Side-chain replacements in a minibinder against a bacterial biosynthesis protein

The target was a bacterial mitomycin antibiotics/polyketide fumonisin biosynthesis protein.

Target sequence: MTELPANTSRSITEETVEMSADEKFLFDLVGFVVVRDVLSKQQLELANAAIDSLELTQSPEYFGESTALKGENRSTRLSSSGSLLELPKPFCDPFREMLAHPNTIPHLNTILGEGWRLDHGPGLIAMDKGCSGGMLHGNFDNAPYFYREGKIFTGLCVIEYLLADEGPGDGGVSVVPGSHKANLACPKKMLRWERYQEYVTEVNAKAGDAVIFTEACTHGTLPWKADHQRRAILYKYNAGHMSWGGGGMSGPLPEYWDDLTESQQAALLLPSHHSRRPKQSNGYQGLDAIKESA

Starting minibinder sequence: MILKPQERKLFMKLVEAYYGDDNDDDALTPEEIEEAIEEALEKLKEENGDDVDLEELEAFIEELKANPNLFFSLISMLYF

All structures and outcomes described here were predicted by a model, and none was checked by experiment.

The first mutant, Glu16Asp/Tyr79Pro, ranked worse than the starting design, which remained the incumbent, or best design so far. Binder Glu16 had no stable contact, whereas Tyr79, in helix 4, lay against target Tyr62 and hydrogen-bonded through its backbone to target Arg77. The mutant could not be placed reliably. Proline may have distorted the helix, although the two replacements were not separated.

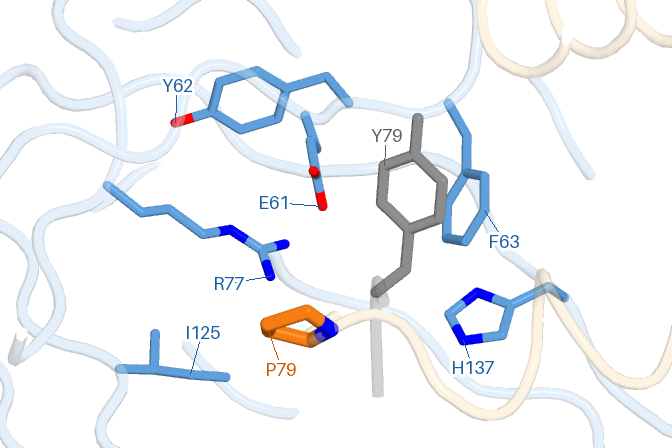
Tyr79Pro, with the old side chain gray, the new one orange, and target residues including Tyr62 and Arg77 blue. The close-ups each come from a single predicted structure, whose polar contacts are dashed; only those that persist from model to model count as bonds in the text.

Phe80Gly was predicted to strengthen binding and became the incumbent. The binder's terminal phenylalanine had rested against target His137 and Leu234, with a backbone hydrogen bond to Lys236. Glycine instead bonded through its backbone to target His137 and His219, suggesting that removing the ring let the chain end reach these polar groups. Elsewhere, binder Tyr19 and Asp21 gained hydrogen bonds to target Leu136 and Lys188, respectively.

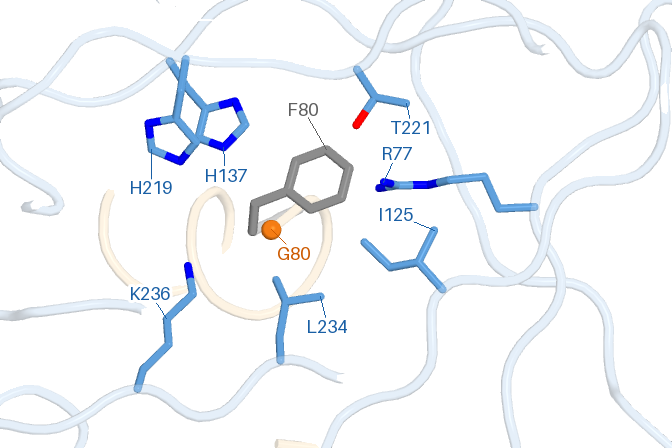
Phe80Gly among target His137, His219, Leu234 and Lys236.

Ser76Trp ranked far lower than the incumbent. In helix 4, binder Ser76 had hydrogen-bonded to target Glu215 and Lys236 while sitting against Trp244. With tryptophan, the model found no reliable arrangement for the complex. A site suited to a small hydroxyl group probably had no room for an indole ring.

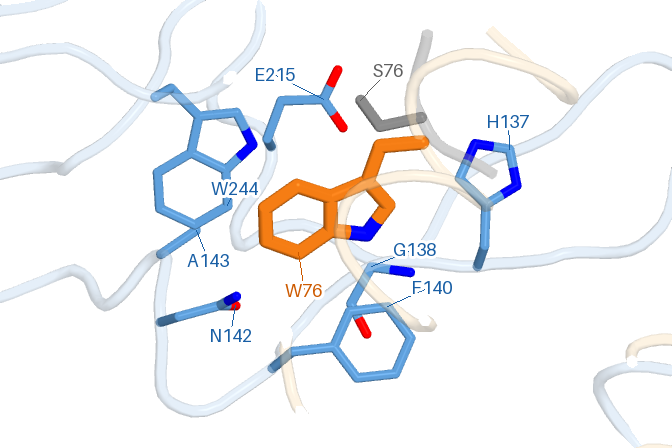
Ser76Trp with target His137, Phe140, Glu215 and Trp244.

Phe72Leu left the ranking about the same and was not kept. Both side chains, projecting from binder helix 4, leaned on target Phe140. This contact apparently needed a hydrophobic group of sufficient reach, which did not have to be aromatic.

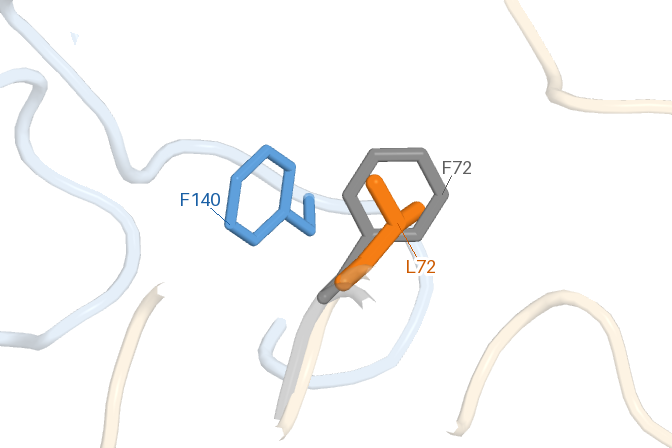
Phe72Leu beside target Phe140.

For Glu16Ile/Phe72Val, the predicted effect was negative. In the incumbent, binder Glu16 touched target Tyr62, but isoleucine found no lasting partner. Val72 lost target Phe140 and only grazed Asn142, while binder Asn69 and Leu78 lost contacts with target Asn142 and Arg77, respectively. Valine is shorter than leucine and less suited to a helix, which may explain the difference from Phe72Leu, though Glu16Ile could have contributed.

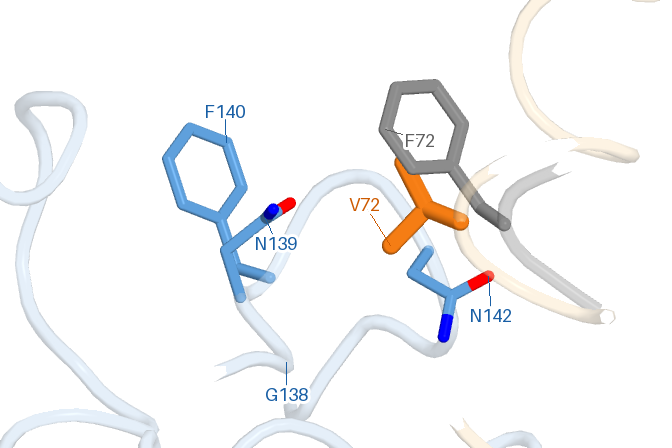
Phe72Val near target Phe140 and Asn142.

Gly80Pro was less likely to bind, by the model. Proline traded glycine's backbone hydrogen bonds to target His137 and His219 for nonpolar contact with Ile125 and Leu234. Binder Tyr79 picked up a backbone bond to target His137, but binder Asp21 and Leu78 lost theirs to target Lys188 and Arg77. As with phenylalanine, hydrophobic contact seemed a poor substitute for a small, flexible chain end.

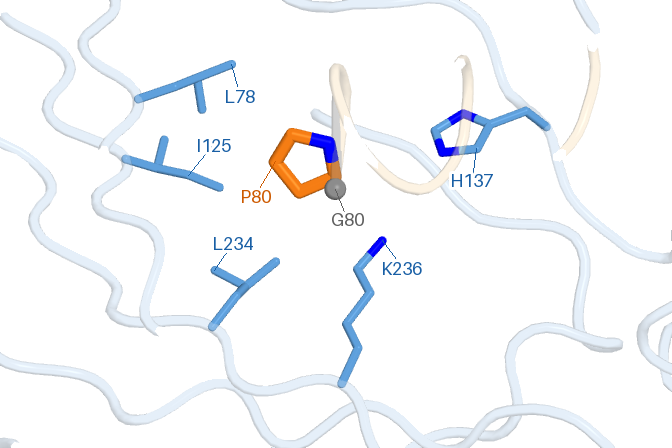
Gly80Pro with target Ile125, His137 and Leu234.

Asn23Gln/Asp24Arg ranked level with the incumbent, which was retained. In this binder loop, Asn23 had only brushed target Lys188, and glutamine made no persistent contact. Asp24 had touched target Pro187 and hydrogen-bonded to the Lys188 backbone, whereas arginine scarcely reached Lys188. Tolerance of a charge reversal suggested that these contacts contributed little.

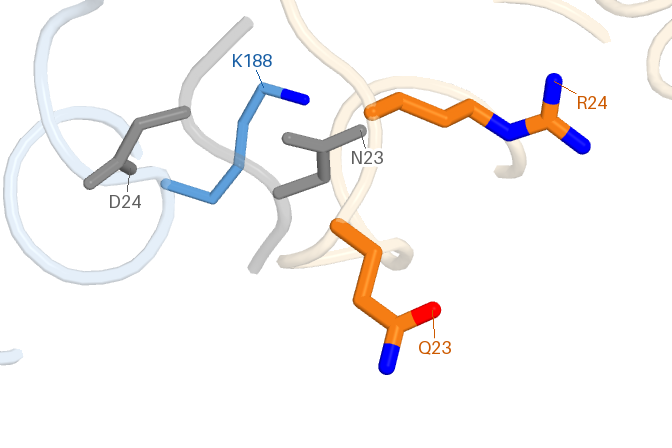
Asn23Gln/Asp24Arg near target Lys188, with the old binder laid onto the new pose.

Met12Phe/Asp24Ile made no appreciable difference to predicted binding and was set aside. Binder position 12, in helix 1, shifted its contact from target Tyr62 to Glu61. Ile24 gave up target Pro187 but bonded to Lys188 through its own backbone. Binder Asp26 and Tyr79 gained contacts with target Ala185 and His137, respectively, so gains and losses may have balanced.

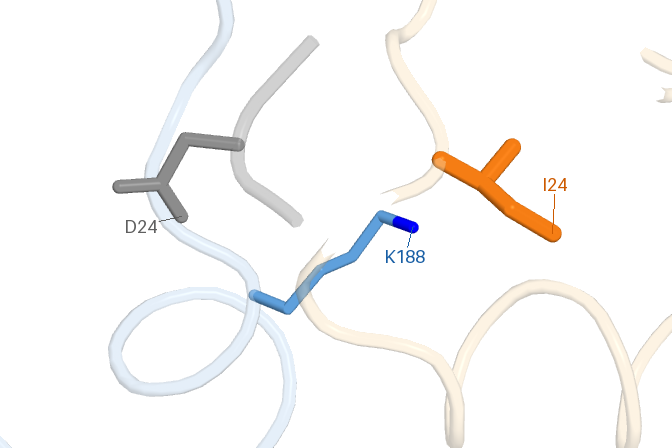
Asp24Ile beside target Lys188, with the old binder superimposed on the new pose.

Tyr19Val/Gly80Gln was predicted to weaken binding greatly. From helix 1, binder Tyr19 had nestled against target Tyr62, Met135 and Leu191, bonding through its hydroxyl to the Leu136 backbone and through its own backbone to Arg192. Valine has neither that reach nor a hydroxyl, and glutamine added bulk where Gly80 had met the target histidines. Either change could explain why the mutant had no dependable placement.

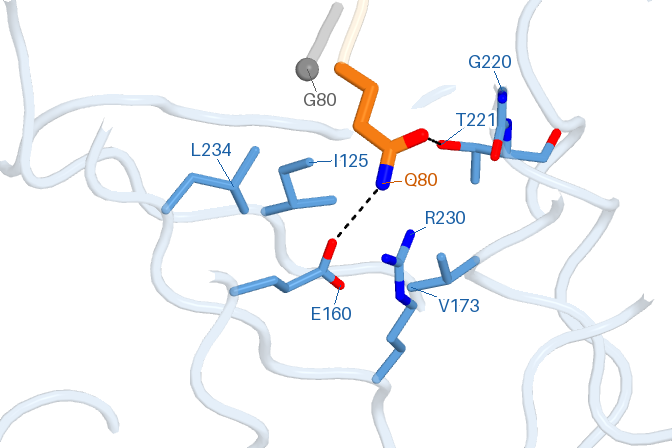
Gly80Gln with target Ile125, Thr221 and Leu234.

Asp26Asn/Ser73Thr ranked higher, and both replacements joined Phe80Gly in the incumbent. Binder loop residue Asp26 had made only glancing contact with target Ala185. Asparagine settled against target Phe140 and Ala185, hydrogen-bonded to the Asn139 backbone, and paired backbone to backbone with Asp141. Its neutral amide can donate hydrogen bonds and may have approached that acidic residue more easily. In helix 4, Thr73 kept serine's bond to target Asn142 and contact with Trp244. The contacts pointed toward position 26, but neither replacement was tried alone.

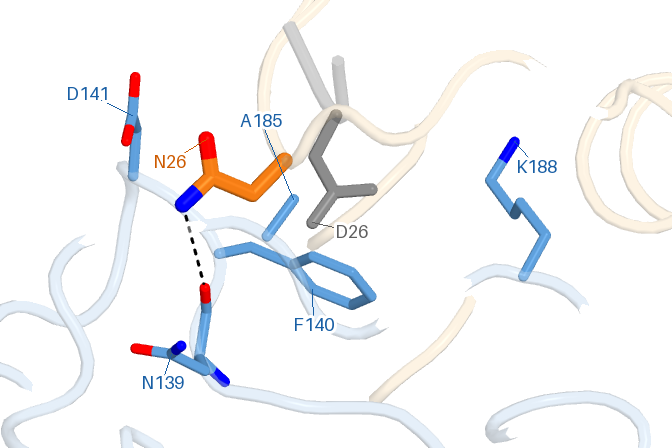
Asp26Asn with target Asn139, Phe140, Asp141 and Ala185.

The predicted effect of Ser76Ala/Tyr79Asn was strongly negative. Alanine still fitted against target Glu215 and Trp244 but lacked the hydroxyl that had bonded to Glu215. Asn79 preserved contacts with target Arg77 and His137 but lost tyrosine's hydrogen bond to the Tyr62 backbone. Binder Met12 and Val15 also lost contact with target Tyr62. Either missing bond, or the loosening of helix 1, might have been responsible.

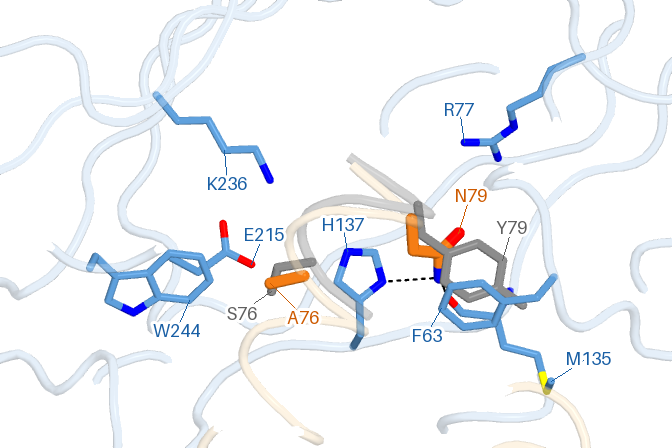
Ser76Ala/Tyr79Asn with target Arg77, His137, Glu215 and Trp244.

Met77Gln ranked about the same, leaving the incumbent in place. In binder helix 4, methionine had touched target His120, Trp244 and Gly245, of which glutamine kept only His120. Binder Asn69 gained a backbone bond to target Asn142, while Gly80 lost one to target Lys236. Methionine's broader nonpolar contact appeared dispensable.

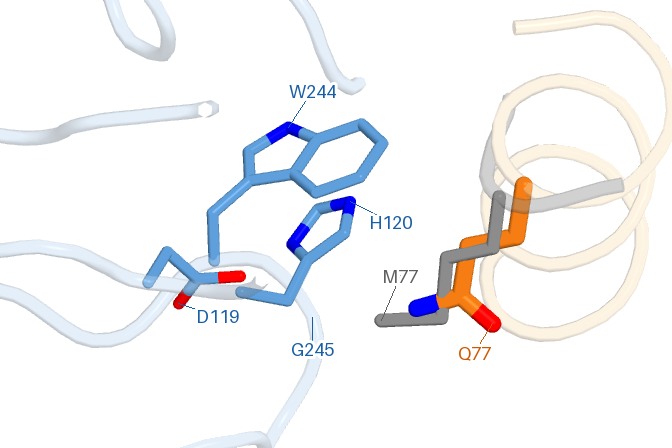
Met77Gln near target His120, Trp244 and Gly245.

Tyr19Gln/Ser76Trp was far less likely to bind, by the model. It removed both the binder ring that lay against target Met135 and Leu191 and the hydroxyl that bonded to target Glu215, and no trustworthy complex emerged. Ser76Trp alone had caused a large drop in an earlier incumbent, so this result said little about Tyr19Gln.

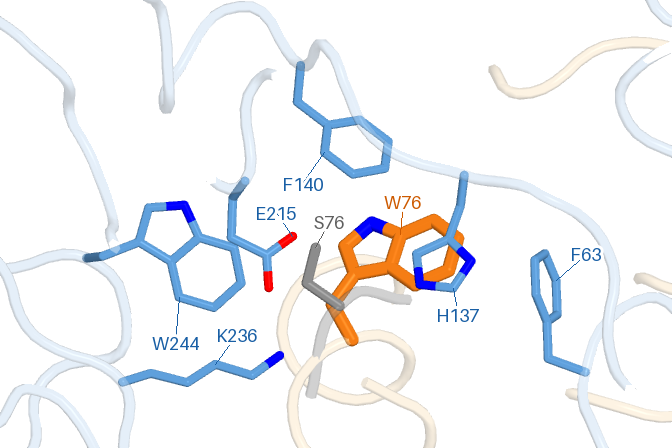
Ser76Trp among target Phe140, Glu215, Lys236 and Trp244.

Ala27Pro ranked worse than the incumbent. The binder's loop alanine had rested on target Asp141, a contact proline did not maintain. Neighboring Asn26 also lost its contact with target Phe140 and its backbone pairing with Asp141. Proline restricts the backbone of the preceding residue as well as its own, and probably pulled this stretch out of register.

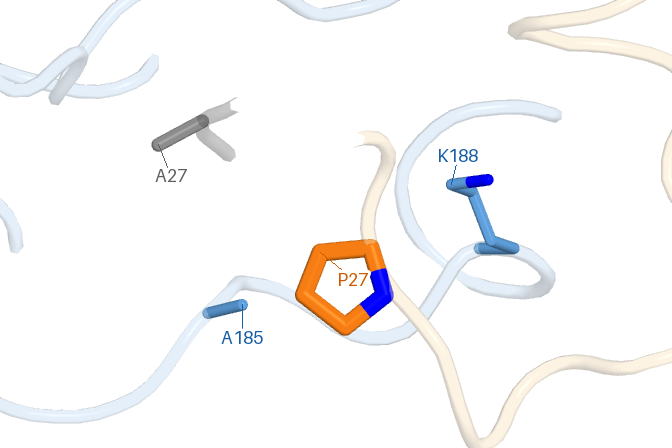
Ala27Pro with target Ala185 and Lys188, the old binder overlaid on the new pose.

The predicted effect of Asn23Trp was neutral, and it was not adopted. Binder Asn23 by now had a backbone hydrogen bond to target Lys188, which tryptophan merely skimmed. Binder Tyr18 and Asp21 also lost contacts with that lysine, and the salt bridge to target Arg192 passed from binder Asp22 to Asp21. This acidic loop seemed able to rearrange at little cost.

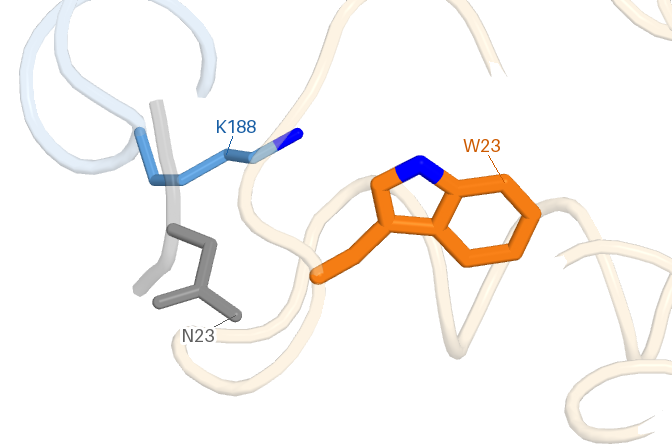
Asn23Trp beside target Lys188, with the old binder laid onto the new pose.

Asp25Thr/Asn69Gln ranked better and became the incumbent. Binder loop position 25 stayed at the fringe of target Ala185 and Lys188. In helix 4, Gln69 kept asparagine's contact with target Asn142 and also reached Asp141, hydrogen-bonding to its backbone. Binder Asp21 gained a salt bridge to target Lys188. Glutamine's extra methylene offered a plausible explanation, but reducing the loop's negative charge may also have helped.

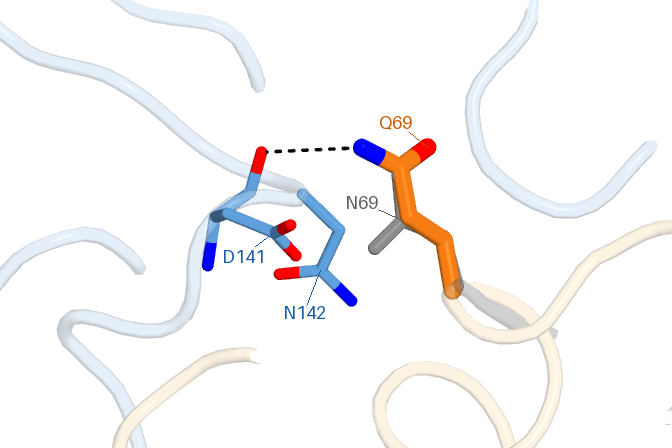
Asn69Gln with target Asp141 and Asn142.

Glu47Lys/Asn48Tyr left predicted binding essentially unchanged and was not kept. These positions in binder helix 2 had no consistent contact with the target before or after replacement. Some contacts shifted elsewhere, for reasons the local interactions did not explain.

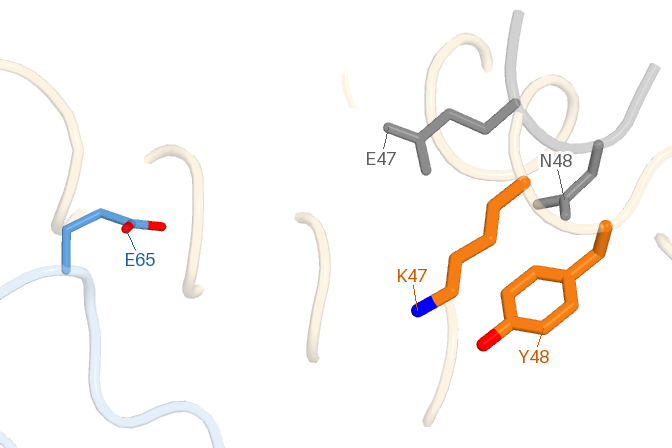
Glu47Lys/Asn48Tyr with target Glu65.

The best design overall carried Asp25Thr/Asp26Asn/Asn69Gln/Ser73Thr/Phe80Gly. It ranked far better than the start, and its interface was predicted with confidence.

Final sequence: MILKPQERKLFMKLVEAYYGDDNDTNALTPEEIEEAIEEALEKLKEENGDDVDLEELEAFIEELKANPQLFFTLISMLYG

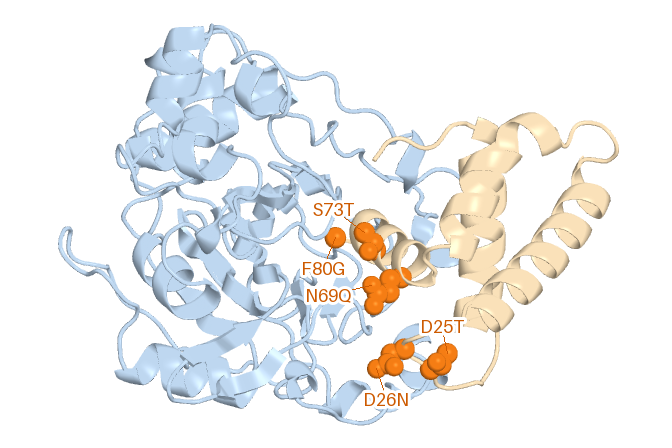
The whole final complex, with the target pale blue, the binder pale orange and side chains that differ from the start as orange spheres.

The predictions favored an interface carried by binder helix 4 and the chain end, together with Tyr19 and the loop after it. Position 80 did best as glycine, offering its backbone to the target's histidines, notably His219. Position 76 suited a small hydroxyl group directed at target Glu215, and position 72 a hydrophobic side chain, phenylalanine or leucine, long enough to reach target Phe140. The tyrosines at 19 and 79, which lay against target Met135 and its neighbors, appeared worth keeping, although they were replaced only alongside other residues.

Along target Asn139 to Asn142, the model preferred neutral amides able to bond to the backbone, namely binder Asn26 and Gln69, which arrived with Thr73 and Thr25, respectively. Binder positions 12, 23, 24, 47, 48 and 77 tolerated the replacements tried without improving. The predictions argued against bulk at 76 or 80 and proline at 27 or 80. Less certainly, since the evidence came from paired replacements, they also disfavored valine at 72, alanine at 76 and the loss of either tyrosine.